The target is the IIA component of a glucose-subfamily PTS system from Actinomycetes.

Target sequence: MFGFNKTTIDLHAPFDGTVIPVNEVPDPVFAQAMVGDGFALIPDETSDVIEVCAPADGKLVKVFNTLHAFALVTPEGLEVLVHIGLDTVELKGEGFTALAAVGDSVMVGQPIIRVDAAALRGRGTQLTTPVVMTNKKQIGRMKVSAGPANSGAHACTVTMA

Starting minibinder: DRDDDEDWEEAEERFIRRIVMALAGYLKGVMRALTRGADSDDDDDDDGERERQLKKVLRKLLLRIIAFMDDD

Predicted complex (target, then binder):
Amino acid sequence: MFGFNKTTIDLHAPFDGTVIPVNEVPDPVFAQAMVGDGFALIPDETSDVIEVCAPADGKLVKVFNTLHAFALVTPEGLEVLVHIGLDTVELKGEGFTALAAVGDSVMVGQPIIRVDAAALRGRGTQLTTPVVMTNKKQIGRMKVSAGPANSGAHACTVTMA
Amino acid sequence: DRDDDEDWEEAEERFIRRIVMALAGYLKGVMRALTRGADSDDDDDDDGERERQLKKVLRKLLLRIIAFMDDD
């Protein structure tokens, strides 16, 4: 039997919304996978507050000072970045609250950053949230499960290189 | 235990450096495309639209690089 040495990792929706492949993000840097390849989540419009959860088990290696993004590394070594909304670094942390810190071991569904989505929407902020694997050399195959997803639902399967 | 603390700082720095270097590579590509467009023999309006789109990508790339580099 062949293929038994390939490691498969599941990534999960960080909040309730709609999973799209990253090439459908309305931002060309993300859509062209320049930051990494993966998926994005469009949040449901009914939530005033969103808790952005870890999409995989791992360790947090970065929580940006502006709190608009965080990165983790899975036990298998897969690097994953969650970038909350588009152009949100420009908010300089307004509307974001950290719920976890660098060095924390986190699990799928664990809240990492709380977002005042009502406030951000009121400012016209695009909340589409890329979830990308930033080291593309780690990706052998990838399959995105597009469509509606609740927080913690399966969104993407990665077979490591 | 001390090695664990040093590992986290190195892991963060490697993560940031990898992304910035990758984005810098894409930046070089966009700049080359803008240079070739300026040297075009074709006076089609599509060249103007392509240049505008490349400049939008350039601006977004620079903003992303700055965001990754300025997070101190």

All structures and effects on binding described here come from computational prediction, and none has been measured.

The first step, L61E, gives a poorer predicted binder. Leu61, on the binder's second helix, normally rests against the target's Val29 and Met34, and with glutamate there the binder can no longer be placed reliably. A carboxylate is costly to strip of water, and these two nonpolar neighbours probably offer it nothing in return. The starting design remains the parent sequence.

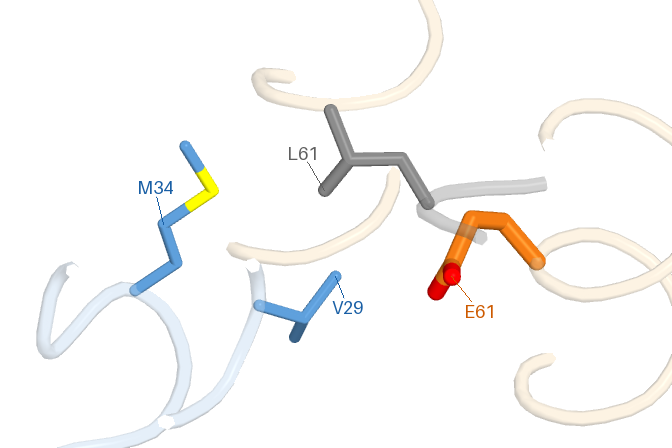
L61E beside the target's Val29 and Met34, with the old side chain in gray, the new one in orange and target residues in blue. In every panel, a dashed line is a polar contact in that particular model; the text goes by what most predictions agree on, which may be fewer bonds.

With R18K, the modelled interface deteriorates sharply. Arg18, on the binder's first helix, forms a salt bridge with the target's Glu79 and lies against its Asn135. Lysine keeps the charge, yet no trustworthy complex emerges. This suggests that the site depends on arginine's reach or on its flat guanidinium group, which can donate hydrogen bonds to both oxygens of a carboxylate.

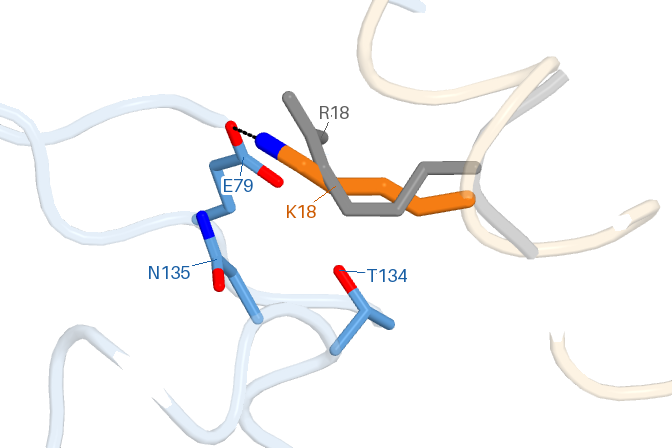
R18K with the target's Glu79, Thr134 and Asn135.

Next comes E12S, which is inferior by the score. In the parent sequence, Glu12 of the first helix runs alongside the target's Lys62 and pairs with its charge. The serine variant has no well-defined position on the target, perhaps because so short a side chain cannot reach a partner across this gap.

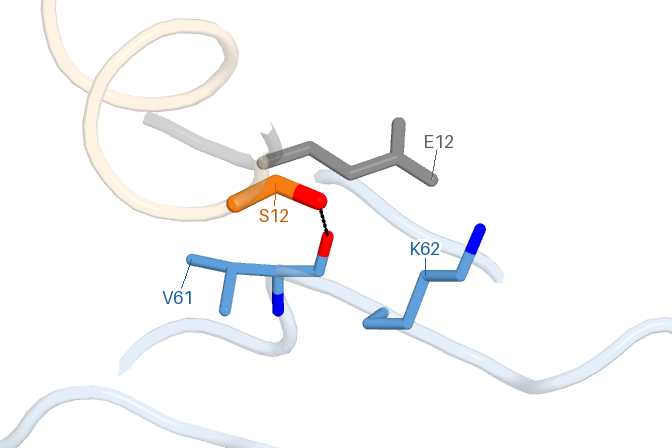
E12S near the target's Val61 and Lys62.

Y26L makes a much poorer predicted binder. Tyr26 does two jobs from the first helix, leaning on the target's Met34 and hydrogen bonding to its Lys136. Leucine is hydrophobic but has neither the ring nor the hydroxyl. Either loss could matter, although the docking is too uncertain to show what the leucine does.

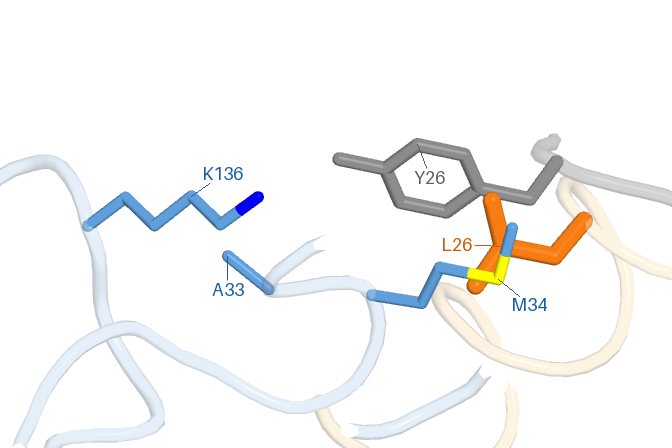
Y26L among the target's Ala33, Met34 and Lys136.

The following step pairs L23K with R64L and is far inferior by the score. On the first helix, Leu23 touches the target's Met34; on the second, Arg64 forms salt bridges with the target's Asp27 and Asp87 and lies against its Phe30. The mutations put a charge at a nonpolar contact and remove one from an acidic site. No dependable arrangement is found, and the blame cannot be divided between them.

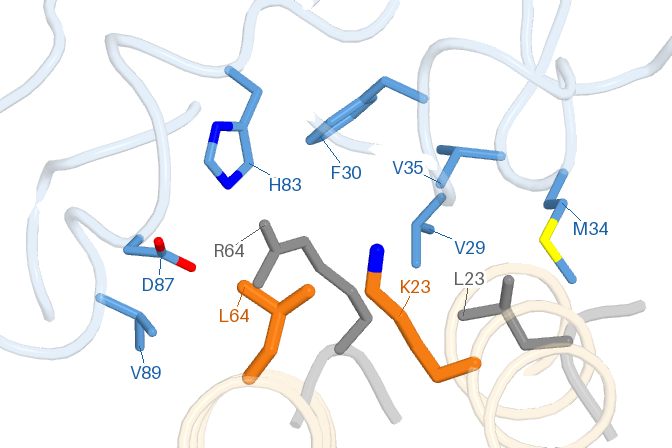
R64L and L23K with target residues including Phe30, Met34 and Asp87.

When F15S and F68L are made together, the modelled interface deteriorates badly. The binder's Phe15, on the first helix, sits among the target's Lys62, Ala71 and Thr134, while its Phe68, on the second, meets the target's Phe64. Removing both rings takes away considerable nonpolar surface, a plausible reason why the variant finds no settled placement, though neither mutation is tested separately.

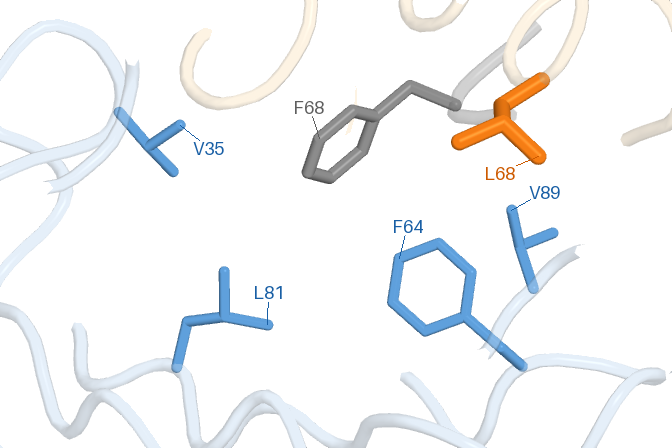
F68L, with the variant laid onto the earlier design's pose, near the target's Val35, Phe64, Leu81 and Val89.

R18N, K55A and L63T together yield a far poorer predicted binder. Of the original binder residues, Arg18 is the most engaged, through its salt bridge to the target's Glu79. On the second helix, Lys55 has no lasting contact and Leu63 only grazes the target's Glu90. Suspicion therefore falls on position 18, but a triple mutant with an unresolved binding mode cannot establish that.

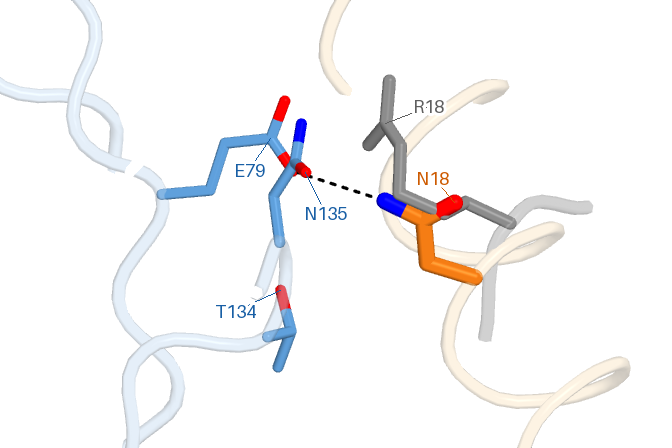
R18N facing the target's Glu79, Thr134 and Asn135.

The combination of K60L and L63E is inferior by the score. The binder's Lys60 reaches from the second helix to the target's Asp27 and Asp87, making salt bridges that leucine cannot replace, and Glu63 would bring a negative charge near the target's Glu90. Both mutations seem ill suited to this acidic surface, though there is no reliable complex in which to check.

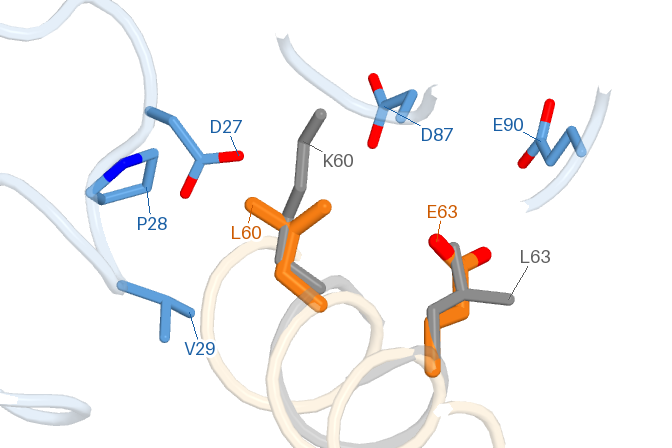
K60L and L63E with the target's Asp27, Pro28, Val29, Asp87 and Glu90.

R18N is then made alone, and the modelled interface deteriorates severely. Asparagine is short and neutral, so it cannot reproduce the salt bridge to the target's Glu79, and the binder's placement is again uncertain. This mutation would be enough to account for the earlier triple mutant's result. Since lysine also fails here, the site appears to need arginine's shape as well as any benefit from its charge.

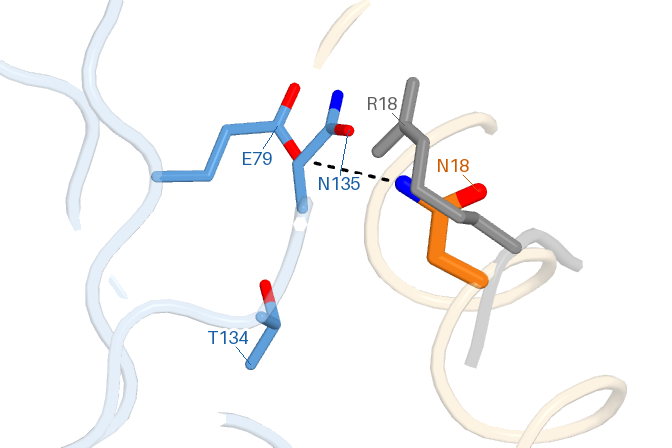
R18N beside the target's Glu79, Thr134 and Asn135.

R64M, still on the starting design, produces a far better predicted binder. The binder gives up Arg64's salt bridges to the target's Asp27 and Asp87, and Met64 settles against the target's Val29, Phe30 and Val35. A flexible, nonpolar side chain probably suits this hydrophobic patch better than a charged one. Leucine was tried here only alongside L23K, so that result need not conflict with this reading.

Elsewhere, the binder's Arg59 gains a salt bridge to the target's Glu90, Leu63 closes against that same glutamate, and the binder's Ala67 meets the target's Phe64. On the first helix, Glu12 and Leu23 lose touch with the target's Lys62 and Met34, respectively. This variant becomes the parent sequence.

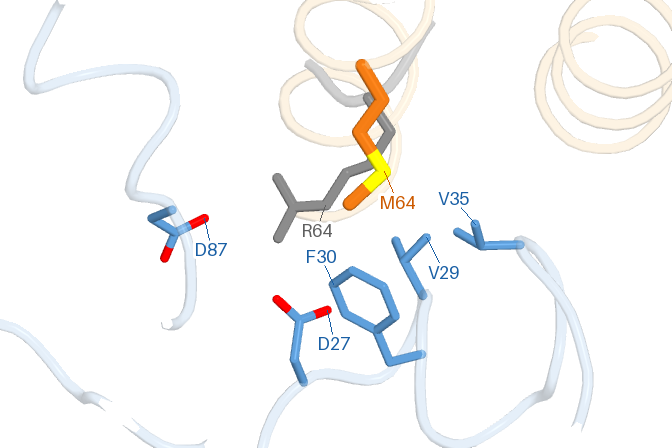
R64M among the target's Asp27, Val29, Phe30, Val35 and Asp87.

With D3V, W8L and F68V, the modelled interface improves. Binder position 3 has no persistent contact before or after. Trp8, on the first helix, covers the target's Leu60, Val61, Val102 and Gly103, and Leu8 occupies much the same site, exchanging the target's Leu60 for Lys59. The binder's Val68 still meets the target's Phe64 and adds a backbone hydrogen bond to its Lys62.

The binder's Glu12 also recovers its salt bridge to that lysine, and its Phe15 gains contact with the target's Lys62 and Phe64. Smaller side chains may let the helices seat more comfortably, but no single mutation can claim the gain. All three pass into the parent sequence.

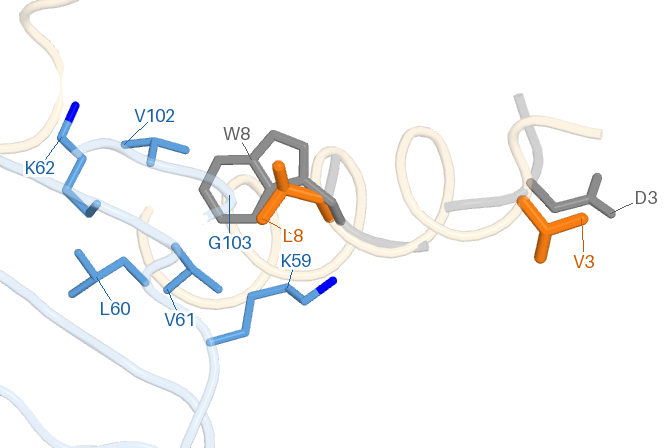
W8L and D3V, with target residues including Lys59, Leu60, Val61, Val102 and Gly103.

A step combining E12H, M64A and D71N proves far inferior by the score. His12 trades the salt bridge with the target's Lys62 for simple contact with it and a hydrogen bond to the backbone of the target's Val61. Ala64 falls short of the target's Val29 and Phe30, which methionine reached. In the binder's terminal loop, Asn71 only brushes the target's Lys62 and Asn65, as aspartate did. Vacating the hydrophobic patch is the likeliest cause, although it is not isolated, and the mutations are dropped.

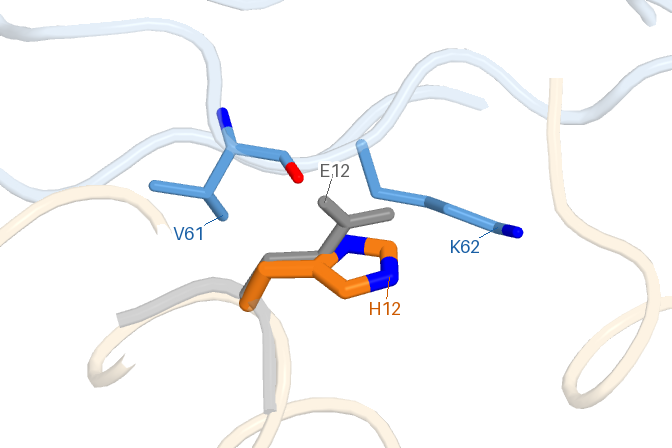
E12H next to the target's Val61 and Lys62.

A22F is a poorer predicted binder than the parent sequence. Ala22, on the first helix, makes only glancing contact with the target's Met34, and the much larger phenylalanine merely skims that residue and the target's Thr134. The ring apparently finds no pocket to fill, but the contacts do not explain the decline.

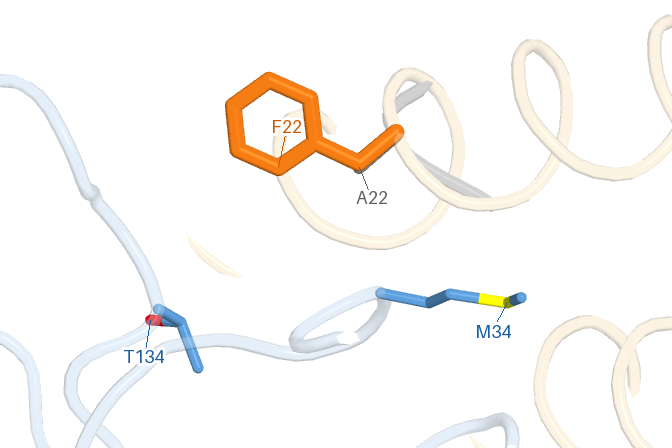
A22F near the target's Met34 and Thr134.

Y26L returns on the current parent sequence, and the modelled interface deteriorates. This time the complex is interpretable, and Leu26 keeps the contact with the target's Met34. Other contacts shift: the binder's Val57 leaves the target's Pro28, and its Lys60 lies against the target's Asp87 instead of Asp27 and Val29. Leucine has now lost to tyrosine in two backgrounds, which suggests that touching the methionine is only part of this position's job.

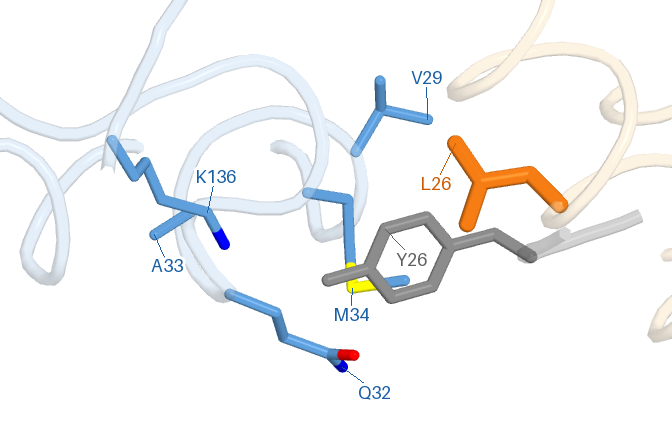
Y26L with the target's Val29, Gln32, Ala33, Met34 and Lys136.

After I19A, the design is a much poorer predicted binder. Ile19 extends from the first helix onto the target's Thr134, and trimming it to a methyl group leaves the binder without a convincing position. Nonpolar bulk seems necessary here, whether to fill the interface or to support the binder's own fold.

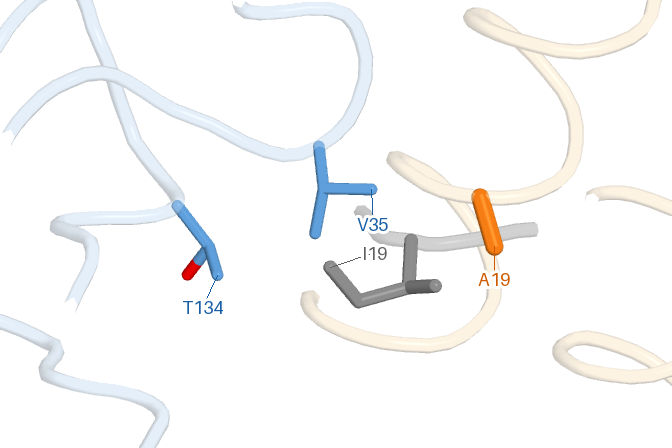
I19A beside the target's Val35 and Thr134.

E12R with I19L is superior by the score. Arg12 forgoes the salt bridge to the target's Lys62, instead hydrogen bonding to the backbone of the target's Val61 and lying along that valine and Val102. Leu19 retains the contact with the target's Thr134 and also reaches its Val35, as the binder's Leu23 now does.

Arginine's long stem and polar tip plausibly suit a site offering both valine side chains and an available backbone, while leucine preserves the bulk that alanine lacked. Their separate contributions are unknown, and both join the parent sequence.

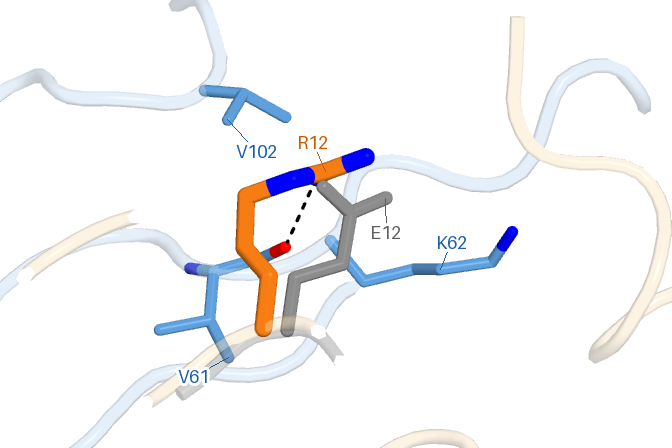
E12R with the target's Val61, Lys62 and Val102.

Under V57N and A67L, both on the second helix, the modelled interface deteriorates greatly. Asn57 loses valine's contact with the target's Pro28, while Leu67 touches the target's Phe64 as alanine did. The whole binder shifts, and its Arg12 loses the hydrogen bond to the target's Val61; a new salt bridge from the binder's Arg14 to the target's Glu79 evidently does not compensate. A lost nonpolar anchor, crowding at position 67, or both could be responsible. Neither mutation is kept.

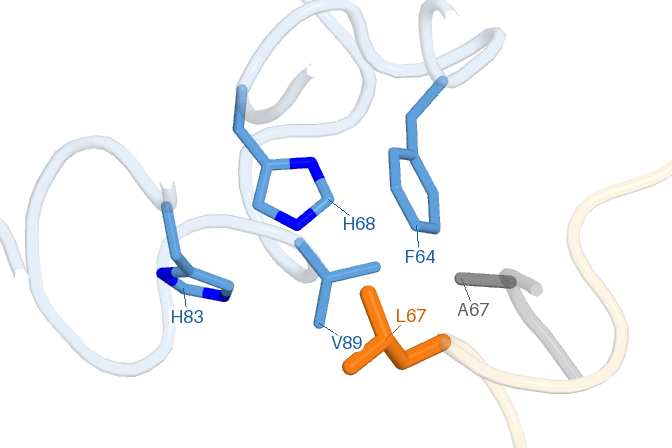
A67L among the target's Phe64, His68, His83 and Val89.

D1S, A22F and E51I together are far inferior by the score. Binder positions 1, at the amino terminus, and 51, on the second helix, make no sustained contact in either form, and Phe22 again only skims the target's Met34 and Thr134. The harm may be indirect: the binder's Arg12 comes close to the like-charged target Lys62, its Tyr26 loses the hydrogen bond to the target's Lys136, and its Leu23 leaves the target's Val35. A22F was unfavourable alone and may contribute, but its share here is uncertain.

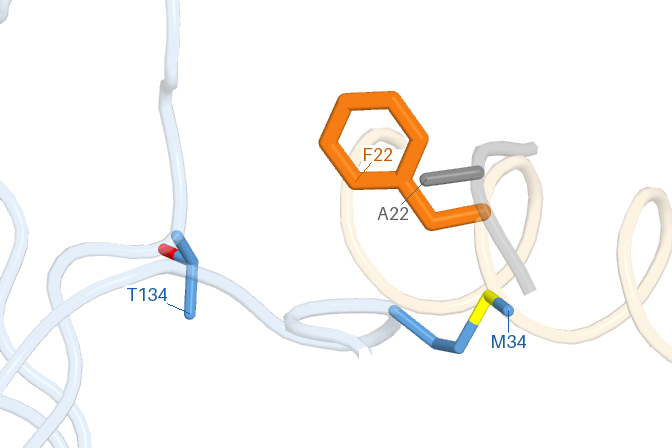
A22F beside the target's Met34 and Thr134.

The best design overall is thus the parent sequence carrying D3V, W8L, E12R, I19L, R64M and F68V. It is a far better predicted binder than the start, and its interface is modelled with confidence.

Final sequence: DRVDDEDLEEARERFIRRLVMALAGYLKGVMRALTRGADSDDDDDDDGERERQLKKVLRKLLLMIIAVMDDD

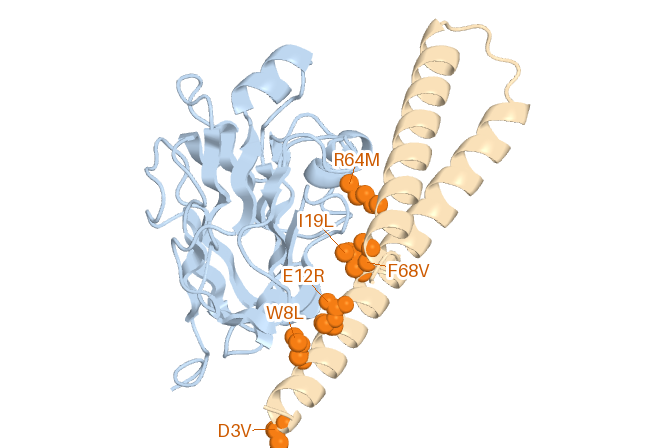
The whole final complex, with the target in pale blue, the binder in pale orange and side chains that differ from the start as orange spheres.

Against this target, the predictions favor a nonpolar centre with specific polar contacts around it. The clearest gain is methionine at binder position 64, against the target's Val29, Phe30 and Val35. The binder's Leu61 covers the target's Val29 and Met34, and a sizeable aliphatic residue at position 19 meets the target's Thr134. The binder's Phe15, Leu23 and Val57 extend this surface, though they were changed only in combinations.

Among the polar contacts, the predictions prefer arginine at binder position 18 for the target's Glu79, and tyrosine at 26 for its Met34 and Lys136. The best design also sets Lys60 against the target's Asp27 and Asp87, and Arg59 against its Glu90. Arginine at binder position 12, leucine at 8, valine at 68 and a small residue at 67 are favored on the evidence of combined mutations.

The predictions argue against a negative charge at binder position 61, short side chains at 12, 19 and probably 64, and a bulky ring at 22. They also warn against assuming that a similar residue will do, since neither lysine at 18 nor leucine at 26 stands in for the original.